The target is adenosylmethionine decarboxylase from Cyanobacteriota.

Target sequence: MEKRFDFYGRHLLLNFSGCEADMDDLEQIERDMVRAVSAVGATIVAHLKHKFEPCGVSVVLMLSESHASIHTYPEYRACFLDIFTCGDLDVVPFGEVLEKLWRPKWVSKQLHERADPAIVQVSQLPLMLRK

Starting minibinder sequence: GKEENFKIFVEQLREAQKEAPNAAEYIELYIELVEKNADKLFSGEGGKLTHESLRKLNQAFKKQMEEKGLDDEDERADAIYEISKAYSKLQELQ

Computed backbone of the complex, before any changes:
């Protein structure tokens, strides 16, 4: 049975556009995603991938700590990325590795902490999903 | 069972090794770790390699790479990629 993490996680959402990298190269994107996940220290337990017509790539890496995923838009040299990990892993290196490899012109980042709603009382935080 | 899943994983790792000659030494080290620890690793139901055993194996691999001076970032990344693909294939076959 897998080790259970606390009911807590960190979710990093990234939007890249204007990447120098080829956003339609499935094999290279999968390799780069593995490198980025490895920099977080997460353990990959499965790969799912699909190449779309006329273009576009999706890769989902199942982690023992949850997941990482990408969906690309080569016509914009762009992608949506996310990594969600249970526990205390620092997810920031995921984005830093991919920015270095793909050199996007524009980056949007959102980092969310996700926790037991019984402990984090959402009614106290009308705007904030937290804090 | 255990012996079949062990053979499948080693075969998938050997295939991965052929696909990545620049990472072959790294993958050889990983195969050695699998061989030395097979009985413990394939301890899941039906002799499956559990996710916890995989995590421990990968931690040991990281330590062994450091000890042996196998620290080229690109070669290590290629090895990890091929190893993770081999594990994914094991899950399909076991």
């Amino acid at each position: 049975m897998e080790k259970r993490f606390d009911f807590y996680g960190r979710h990093l959402l990234l939007n890249f556009s204007g990447c120098e990298a080829d956003m339609d190269d499935l094999e290279q994107i999968e390799r780069d995603m593995v490198r980025a996940v490895s920099a977080v220290g997460a353990t990959i337990v499965a790969h799912l991938k699909h190449k779309f017509e006329p273009c576009g790539v999706s890769v989902v890496l199942m982690l023992s700590e949850s997941h990482a995923s990408i969906h690309t838009y080569p016509e914009y040299r762009a992608c949506f990325l996310d990594i969600f990990t249970c526990g205390d892993l620092d997810v920031v290196p995921f984005g830093e590795v991919l920015e270095k490899l793909w050199r996007p012109k524009w980056v949007s980042k959102q980092l969310h902490e996700r926790a037991d709603p019984a402990i984090v009382q959402v009614s106290q935080l009308p705007l904030m999903l937290r804090k | 069972g255990k012996e079949e899943n062990f053979k499948i994983f080693v075969e998938q790792l050997r295939e991965a090794q052929k696909e990545a000659p620049n990472a072959a030494e790294y993958i050889e080290l990983y195969i050695e770790l699998v061989e030395k620890n097979a009985d413990k690793l394939f301890s899941g139901e039906g002799g499956k390699l559990t996710h916890e055993s995989l995590r421990k194996l990968n931690q040991a691999f990281k330590k062994q790479m450091e000890e042996k001076g196998l620290d080229d970032e690109d070669e290590r990344a290629d090895a990890i990629y091929e190893i993770s693909k081999a594990y994914s294939k094991l899950q399909e076959l076991q």

All structures and outcomes described here were computed, and none was measured in an experiment.

## Trial 1: L54→K

The mutation L54→K, in the binder's third helix, made the modelled interaction much weaker. L54 had rested against T43, in a loop of the target, whereas the lysine variant could not be placed on the target with confidence. Leucine can cover the methyl group of a threonine, and a charged side chain there may have paid for partial burial without finding a partner.

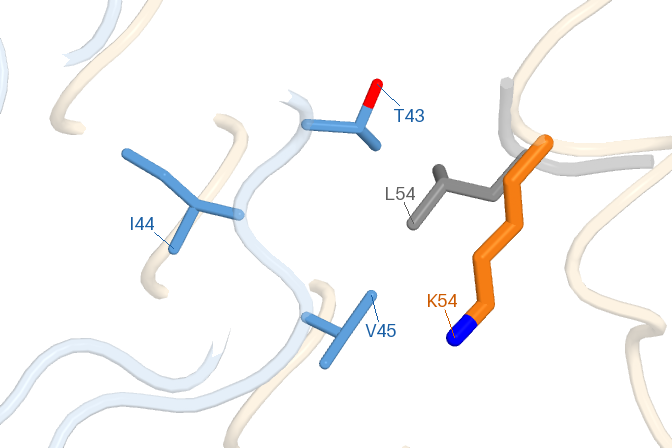
L54→K laid onto the earlier design's pose near T43, I44 and V45, with the old side chain in gray, the new one in orange and target residues in blue. Only one of the repeated predictions is pictured each time, with dashes for its possible hydrogen bonds; the text goes by what most predictions agree on, which may be fewer bonds.

## Trial 2: R55→Y

With R55→Y, at the next position of the same helix, the design was predicted to bind more weakly. R55 had formed a salt bridge with the target's E65, and no reliable pose emerged for the variant. Tyrosine has no charge to offer a glutamate, but its rigid ring may also have been awkward to accommodate, and this trial could not separate the two effects.

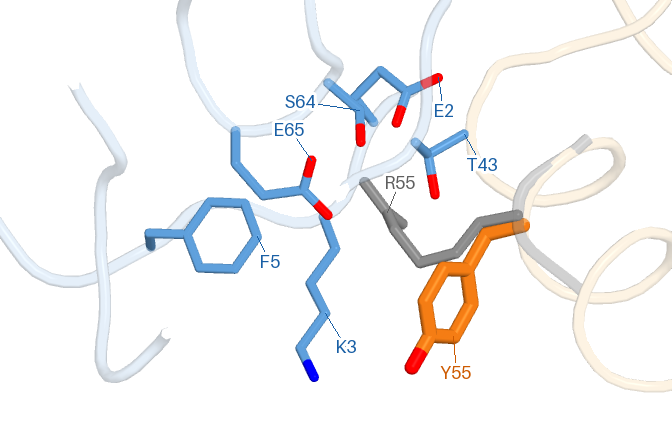
R55→Y laid onto the earlier design's pose, near target residues including T43, S64 and E65.

## Trial 3: R55→H + S84→Q

The pair R55→H + S84→Q gave a far poorer predicted binder. Besides replacing the arginine that paired with the target's E65, it altered the fourth helix, where S84 had lain against the target's I44 and H47 and hydrogen-bonded to the histidine. Glutamine may have been too long for a place that suited serine. The variant's position on the target was uncertain, however, and either mutation could have been responsible.

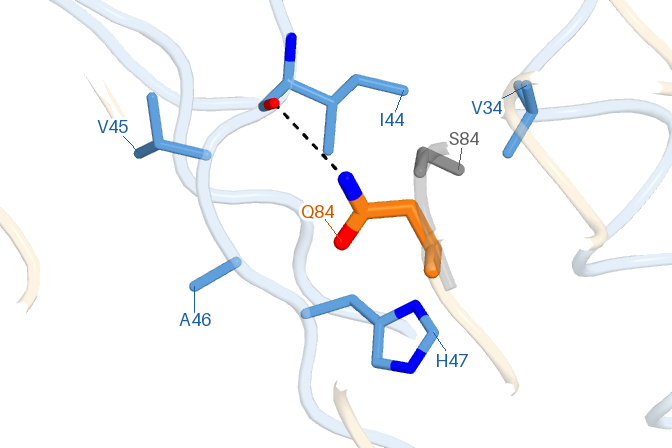
S84→Q with target residues V34, I44, V45, A46 and H47.

## Trial 4: A77→V + Y81→E

Together, A77→V + Y81→E were computed to be unfavorable. Both lay in the fourth helix, facing a helix of the target. A77 had sat against the target's R35, while Y81 had spread over E30, R31 and V34 and hydrogen-bonded to E30. No dependable arrangement was found afterward. Glutamate would give up the ring's surface and bring negative charge near E30, and valine would add a branch beside R35, but their separate effects were not resolved.

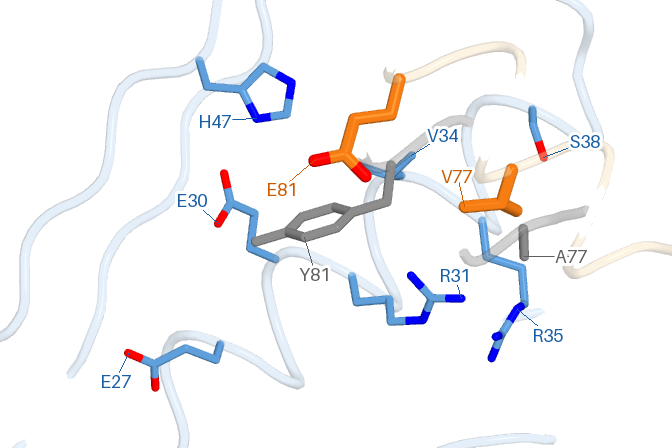
A77→V + Y81→E, with target residues including E30, R31, V34 and R35.

## Trial 5: Y87→F

Predicted binding was essentially unchanged by Y87→F, in the fourth helix. Phenylalanine leaned on V45, in a target strand, as tyrosine had done. This suggested that the ring made the useful contact and the hydroxyl added little. The starting sequence remained the best design so far.

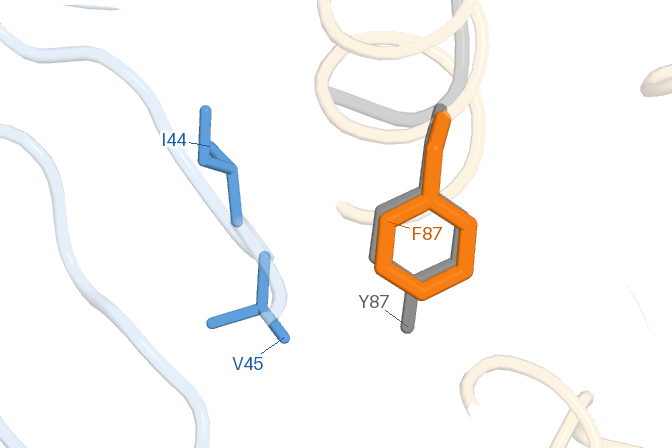
Y87→F beside target residues I44 and V45.

## Trial 6: A77→K

A77→K was predicted to weaken binding severely. The binder's alanine had fitted against the target's R35, and with lysine the complex had no well-defined pose. A long, positive side chain would both crowd that arginine and repel it, so size and charge were each plausible causes.

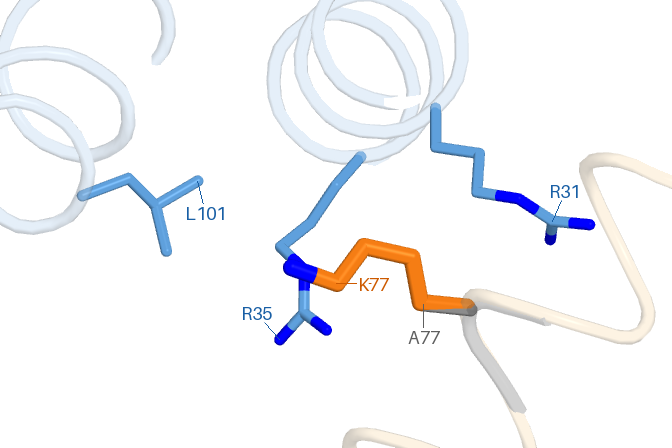
A77→K laid onto the earlier design's pose, near target residues R31, R35 and L101.

## Trial 7: I80→E

The modelled interaction grew stronger with I80→E, and the variant became the best design so far. This position in the fourth helix only grazed the target's V34 and S38, both before and after, so the contacts did not explain the gain. A polar side chain may have suited the edge of the interface better, particularly a negative one facing a target helix that carried R31 and R35.

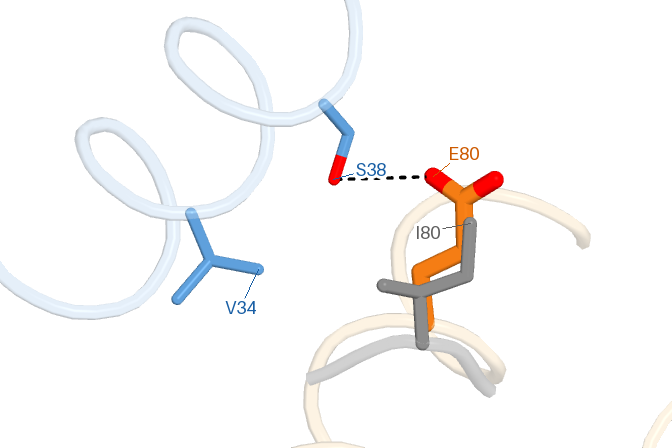
I80→E with target residues V34 and S38.

## Trial 8: Y81→R

Introducing Y81→R produced a much poorer predicted binder. Tyrosine had hydrogen-bonded to the target's E30 while lying across E30, R31 and V34, and the arginine variant could not be docked convincingly. Arginine could in principle pair with E30, but it would also approach the positive R31. Both charges had now been unfavorable here, glutamate alongside another mutation, which pointed to a need for the broad, neutral ring.

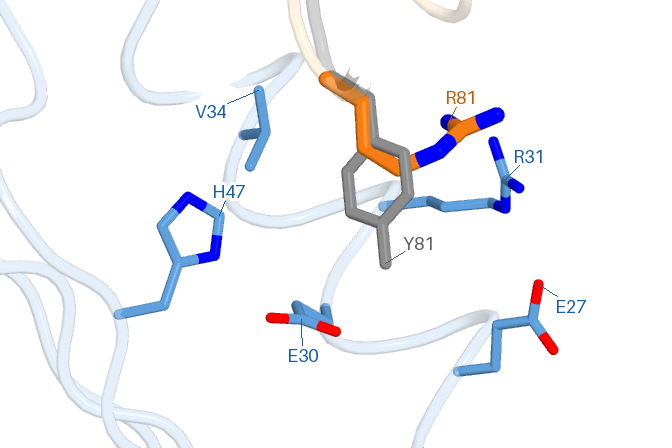
Y81→R laid onto the earlier design's pose, near target residues including E30, R31 and V34.

## Trial 9: R55→T

R55→T left the modelled interaction about as strong as before and was not adopted. In the best design so far, R55 had a salt bridge to the target's E65 and a hydrogen bond to S64. Threonine instead hydrogen-bonded to the target's T43, apparently an even exchange. Positive charge was therefore dispensable here, and its loss alone was unlikely to explain the earlier tyrosine result.

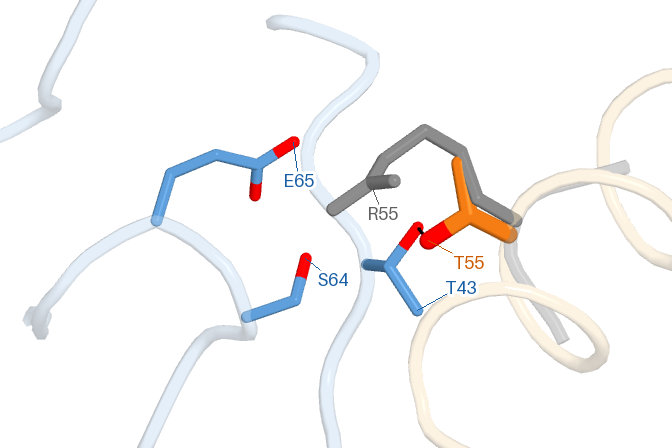
R55→T with target residues T43, S64 and E65.

## Trial 10: L49→D

The design carrying L49→D, in a binder loop, was predicted to bind more tightly, and the mutation was kept alongside I80→E. Neither leucine nor aspartate had a lasting contact with the target. Farther along the binder, however, S88 now settled against the target's strand residues A46 and H47. The effect seemed indirect, perhaps a change in the loop that altered how the helices were presented.

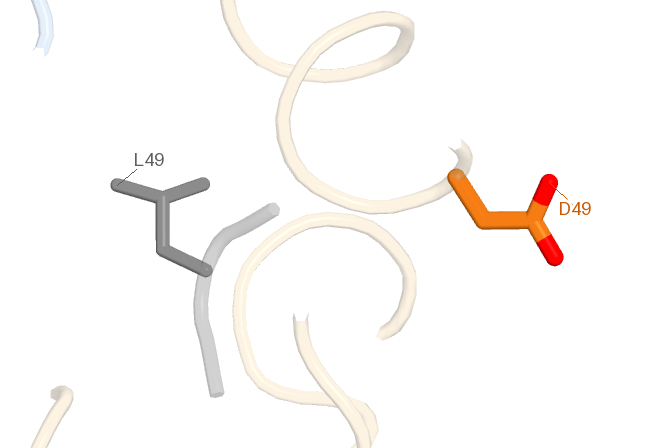
L49→D with the old binder laid onto the new pose, and no target residue close enough to be drawn.

## Trial 11: R55→T + M65→V

Combining R55→T + M65→V, both in the third helix, was computed to be favorable, and both were carried forward. Threonine again traded the salt bridge with the target's E65 for a hydrogen bond to T43. The binder's residue 65 made no persistent contact as either methionine or valine. Elsewhere, the binder's K62 gained a hydrogen bond to the backbone of the target's S38, while S84 no longer lay against the target's I44.

A small repositioning of the third helix could account for this. Threonine alone had been neutral, but that was before L49→D, and valine was never tested alone, so neither could be given the credit.

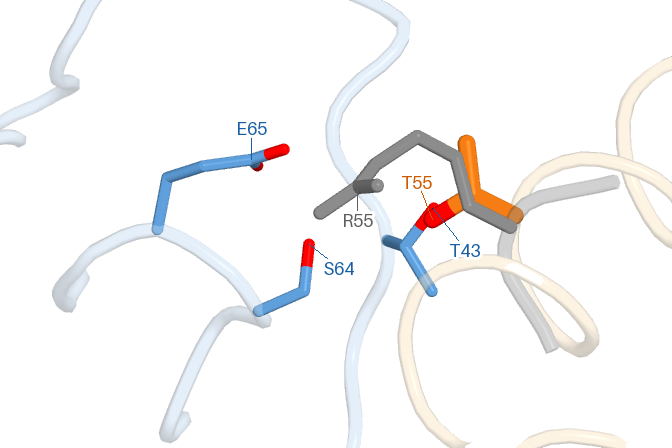
R55→T with target residues T43, S64 and E65.

## Trial 12: N58→M

After N58→M, also in the third helix, the modelled interaction was weaker. Asparagine had only brushed the target's T43, and methionine found no stable contact. The binder's L54 also came away from T43, and S88 ceased to rest on the target's H47. The longer side chain may have disturbed the seating of the binder well beyond its own position.

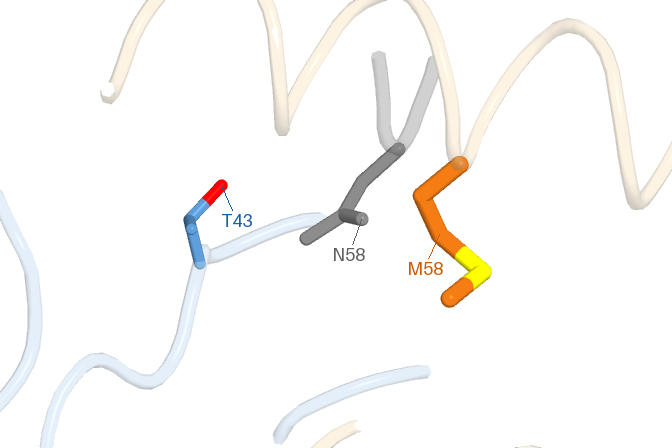
N58→M beside target residue T43.

## Trial 13: K48→L

The loop mutation K48→L yielded a poorer predicted binder. Neither side chain engaged the target consistently, and the only contact change was that the binder's S84 returned to the target's I44. The contacts thus left the loss unexplained, although a hydrophobic residue may have suited this loop less well than a charged one.

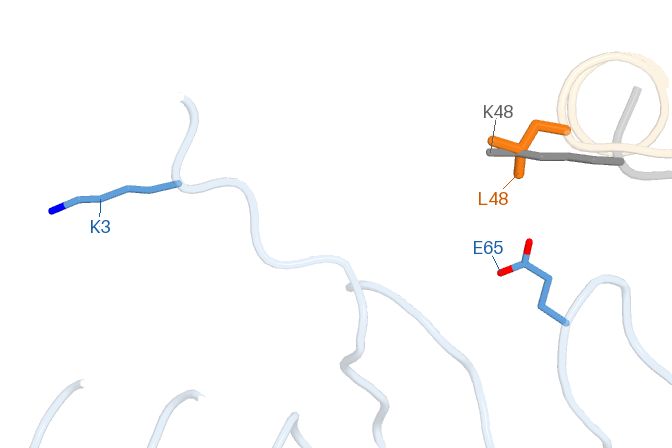
K48→L with target residues K3 and E65.

## Trial 14: T55→Y + K62→P

With T55→Y + K62→P in the third helix, the design was predicted to bind far more weakly. Tyrosine hydrogen-bonded to the target's E65 in place of threonine's bond to T43. K62 had hydrogen-bonded to the target's S38, including its backbone, and proline made no regular contact. The binder also lost a hydrogen bond that E80 had by then formed with S38, along with the packing of S88 on the target's H47.

Proline cannot donate hydrogen bonds and tends to distort a helix, making it a reasonable suspect. Tyrosine had already been unfavorable at position 55, however, so both may have contributed.

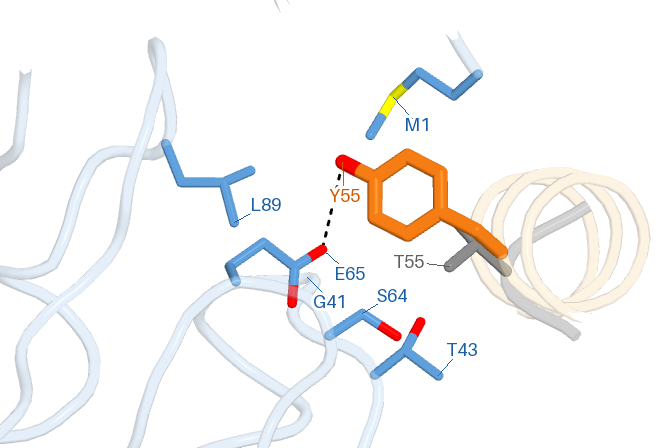
T55→Y among target residues including T43, S64 and E65.

## Trial 15: R76→Q

R76→Q, in the fourth helix, was predicted to strengthen binding and joined the best design so far. Neither residue stayed in touch with the target, so no direct contact accounted for the change. One possibility was electrostatic, since the mutation removed a positive charge from the helix facing the target's R31 and R35.

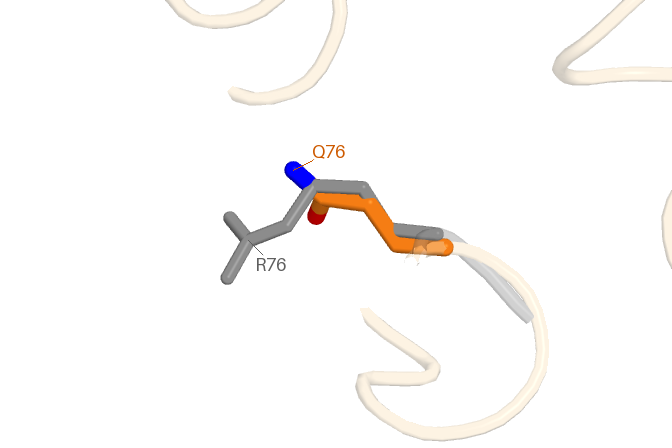
R76→Q, with no target residue close enough to be drawn.

## Trial 16: T55→K + S88→T

The modelled interaction weakened with T55→K + S88→T. Lysine gave up the hydrogen bond to the target's T43 and made only marginal contact with T43 and E65. In the fourth helix, S88 had nestled against the target's A46 and H47 and hydrogen-bonded to the H47 backbone, whereas threonine merely skimmed that strand. Its extra methyl group may have prevented a close approach, but both sites loosened and the loss could not be assigned to one.

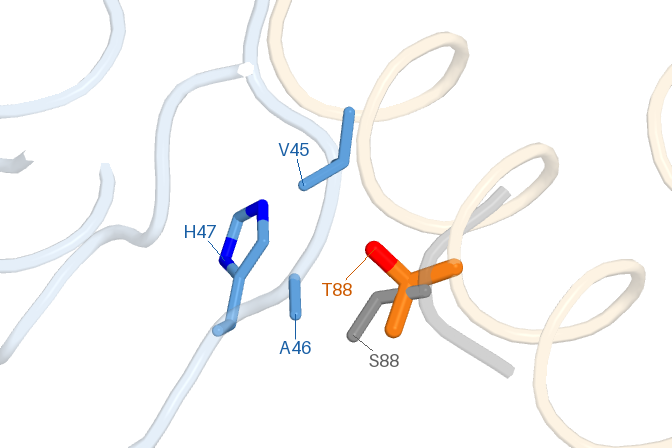
S88→T with target residues V45, A46 and H47.

## Trial 17: E73→M

E73→M, in the fourth helix, was computed to be unfavorable. Glutamate and methionine each made only slight contact with the target's R35. Opposite charges attract even without a salt bridge, so the glutamate may have contributed from a distance in a way that methionine could not.

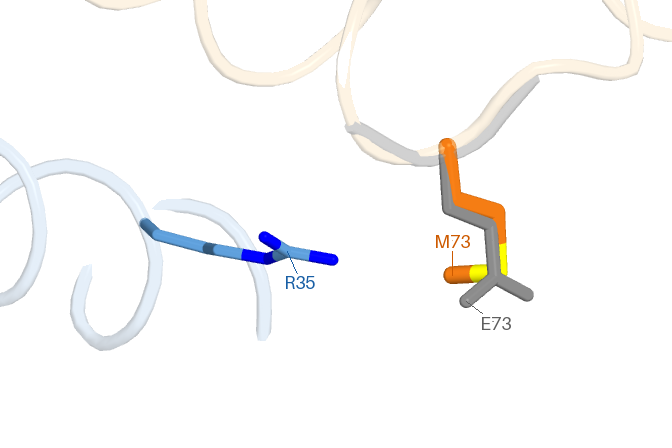
E73→M beside target residue R35.

## Trial 18: T55→R + D74→E

The combination T55→R + D74→E was a much poorer predicted binder. T55 had hydrogen-bonded to the target's T43, and D74, in the fourth helix, had formed a salt bridge with the target's R35. The variant had no trustworthy pose. Arginine had been accommodated at position 55 in earlier designs, which cast suspicion on the glutamate without establishing its role.

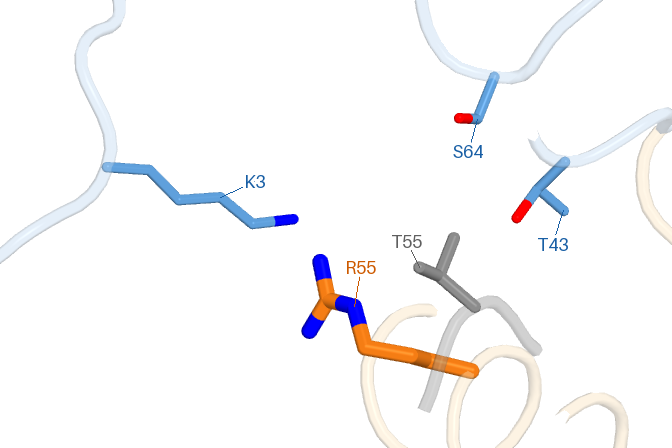
T55→R laid onto the earlier design's pose, near target residues K3, T43 and S64.

## Trial 19: D74→E

On its own, D74→E was predicted to weaken binding greatly. The aspartate had paired with the target's R35, and with glutamate the binder again could not be positioned confidently. This mutation was thus sufficient for a loss like that of the preceding trial. Because the charge was conserved, the likely cause was geometry, with one extra methylene group placing the carboxylate poorly for R35.

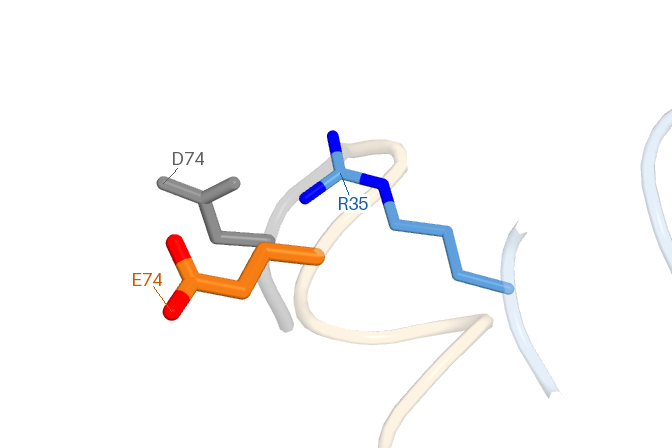
D74→E beside target residue R35.

## The final design

The best design overall came from trial 15 and carried L49→D + R55→T + M65→V + R76→Q + I80→E. It was a far better predicted binder than the starting design, and its interface was modelled with confidence.

Final sequence: GKEENFKIFVEQLREAQKEAPNAAEYIELYIELVEKNADKLFSGEGGKDTHESLTKLNQAFKKQVEEKGLDDEDEQADAEYEISKAYSKLQELQ

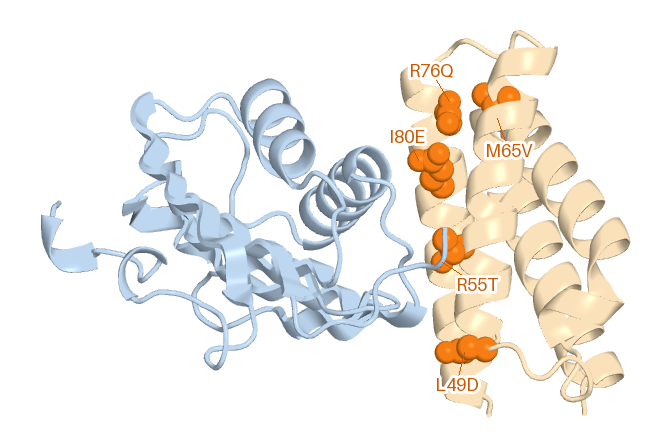
The whole final complex, with the target in pale blue, the binder in pale orange and side chains that differ from the start as orange spheres.

## What the predictions favored

Against the target's helix, the predictions favored an acidic binder surface with a close fit. The binder's D74 paired with R35, and D78 and E82 with R31, although the latter positions were never varied. Alanine at 77 left room for R35, and tyrosine at 81 covered E30, R31 and V34 while hydrogen-bonding to E30. The binder's K62 and E80 hydrogen-bonded to the target's S38. Glutamate at 73 and neutral glutamine at 76 were preferred nearby.

Along the target's strand and adjoining loop, the modelled interface relied on small hydroxyl side chains and modest packing contacts. The binder's S84 and S88 hydrogen-bonded to H47, and K85 lay against that histidine, despite being close to the target's like-charged K49. The binder's H51 and an aromatic ring at 87, either tyrosine or phenylalanine, covered V45. Leucine at 54 and threonine at 55 met the target's T43, though arginine had served about equally at 55. Away from direct contact, the binder loop did better with charged K48 and D49 than with leucine at either position.

The predictions argued against lysine at binder positions 54 and 77, a charged replacement for Y81, tyrosine at 55, methionine at 58 or 73, and even the conservative lengthening of D74. Larger residues at 84 and 88 and proline at 62 also warranted caution, although each was tested only together with another mutation.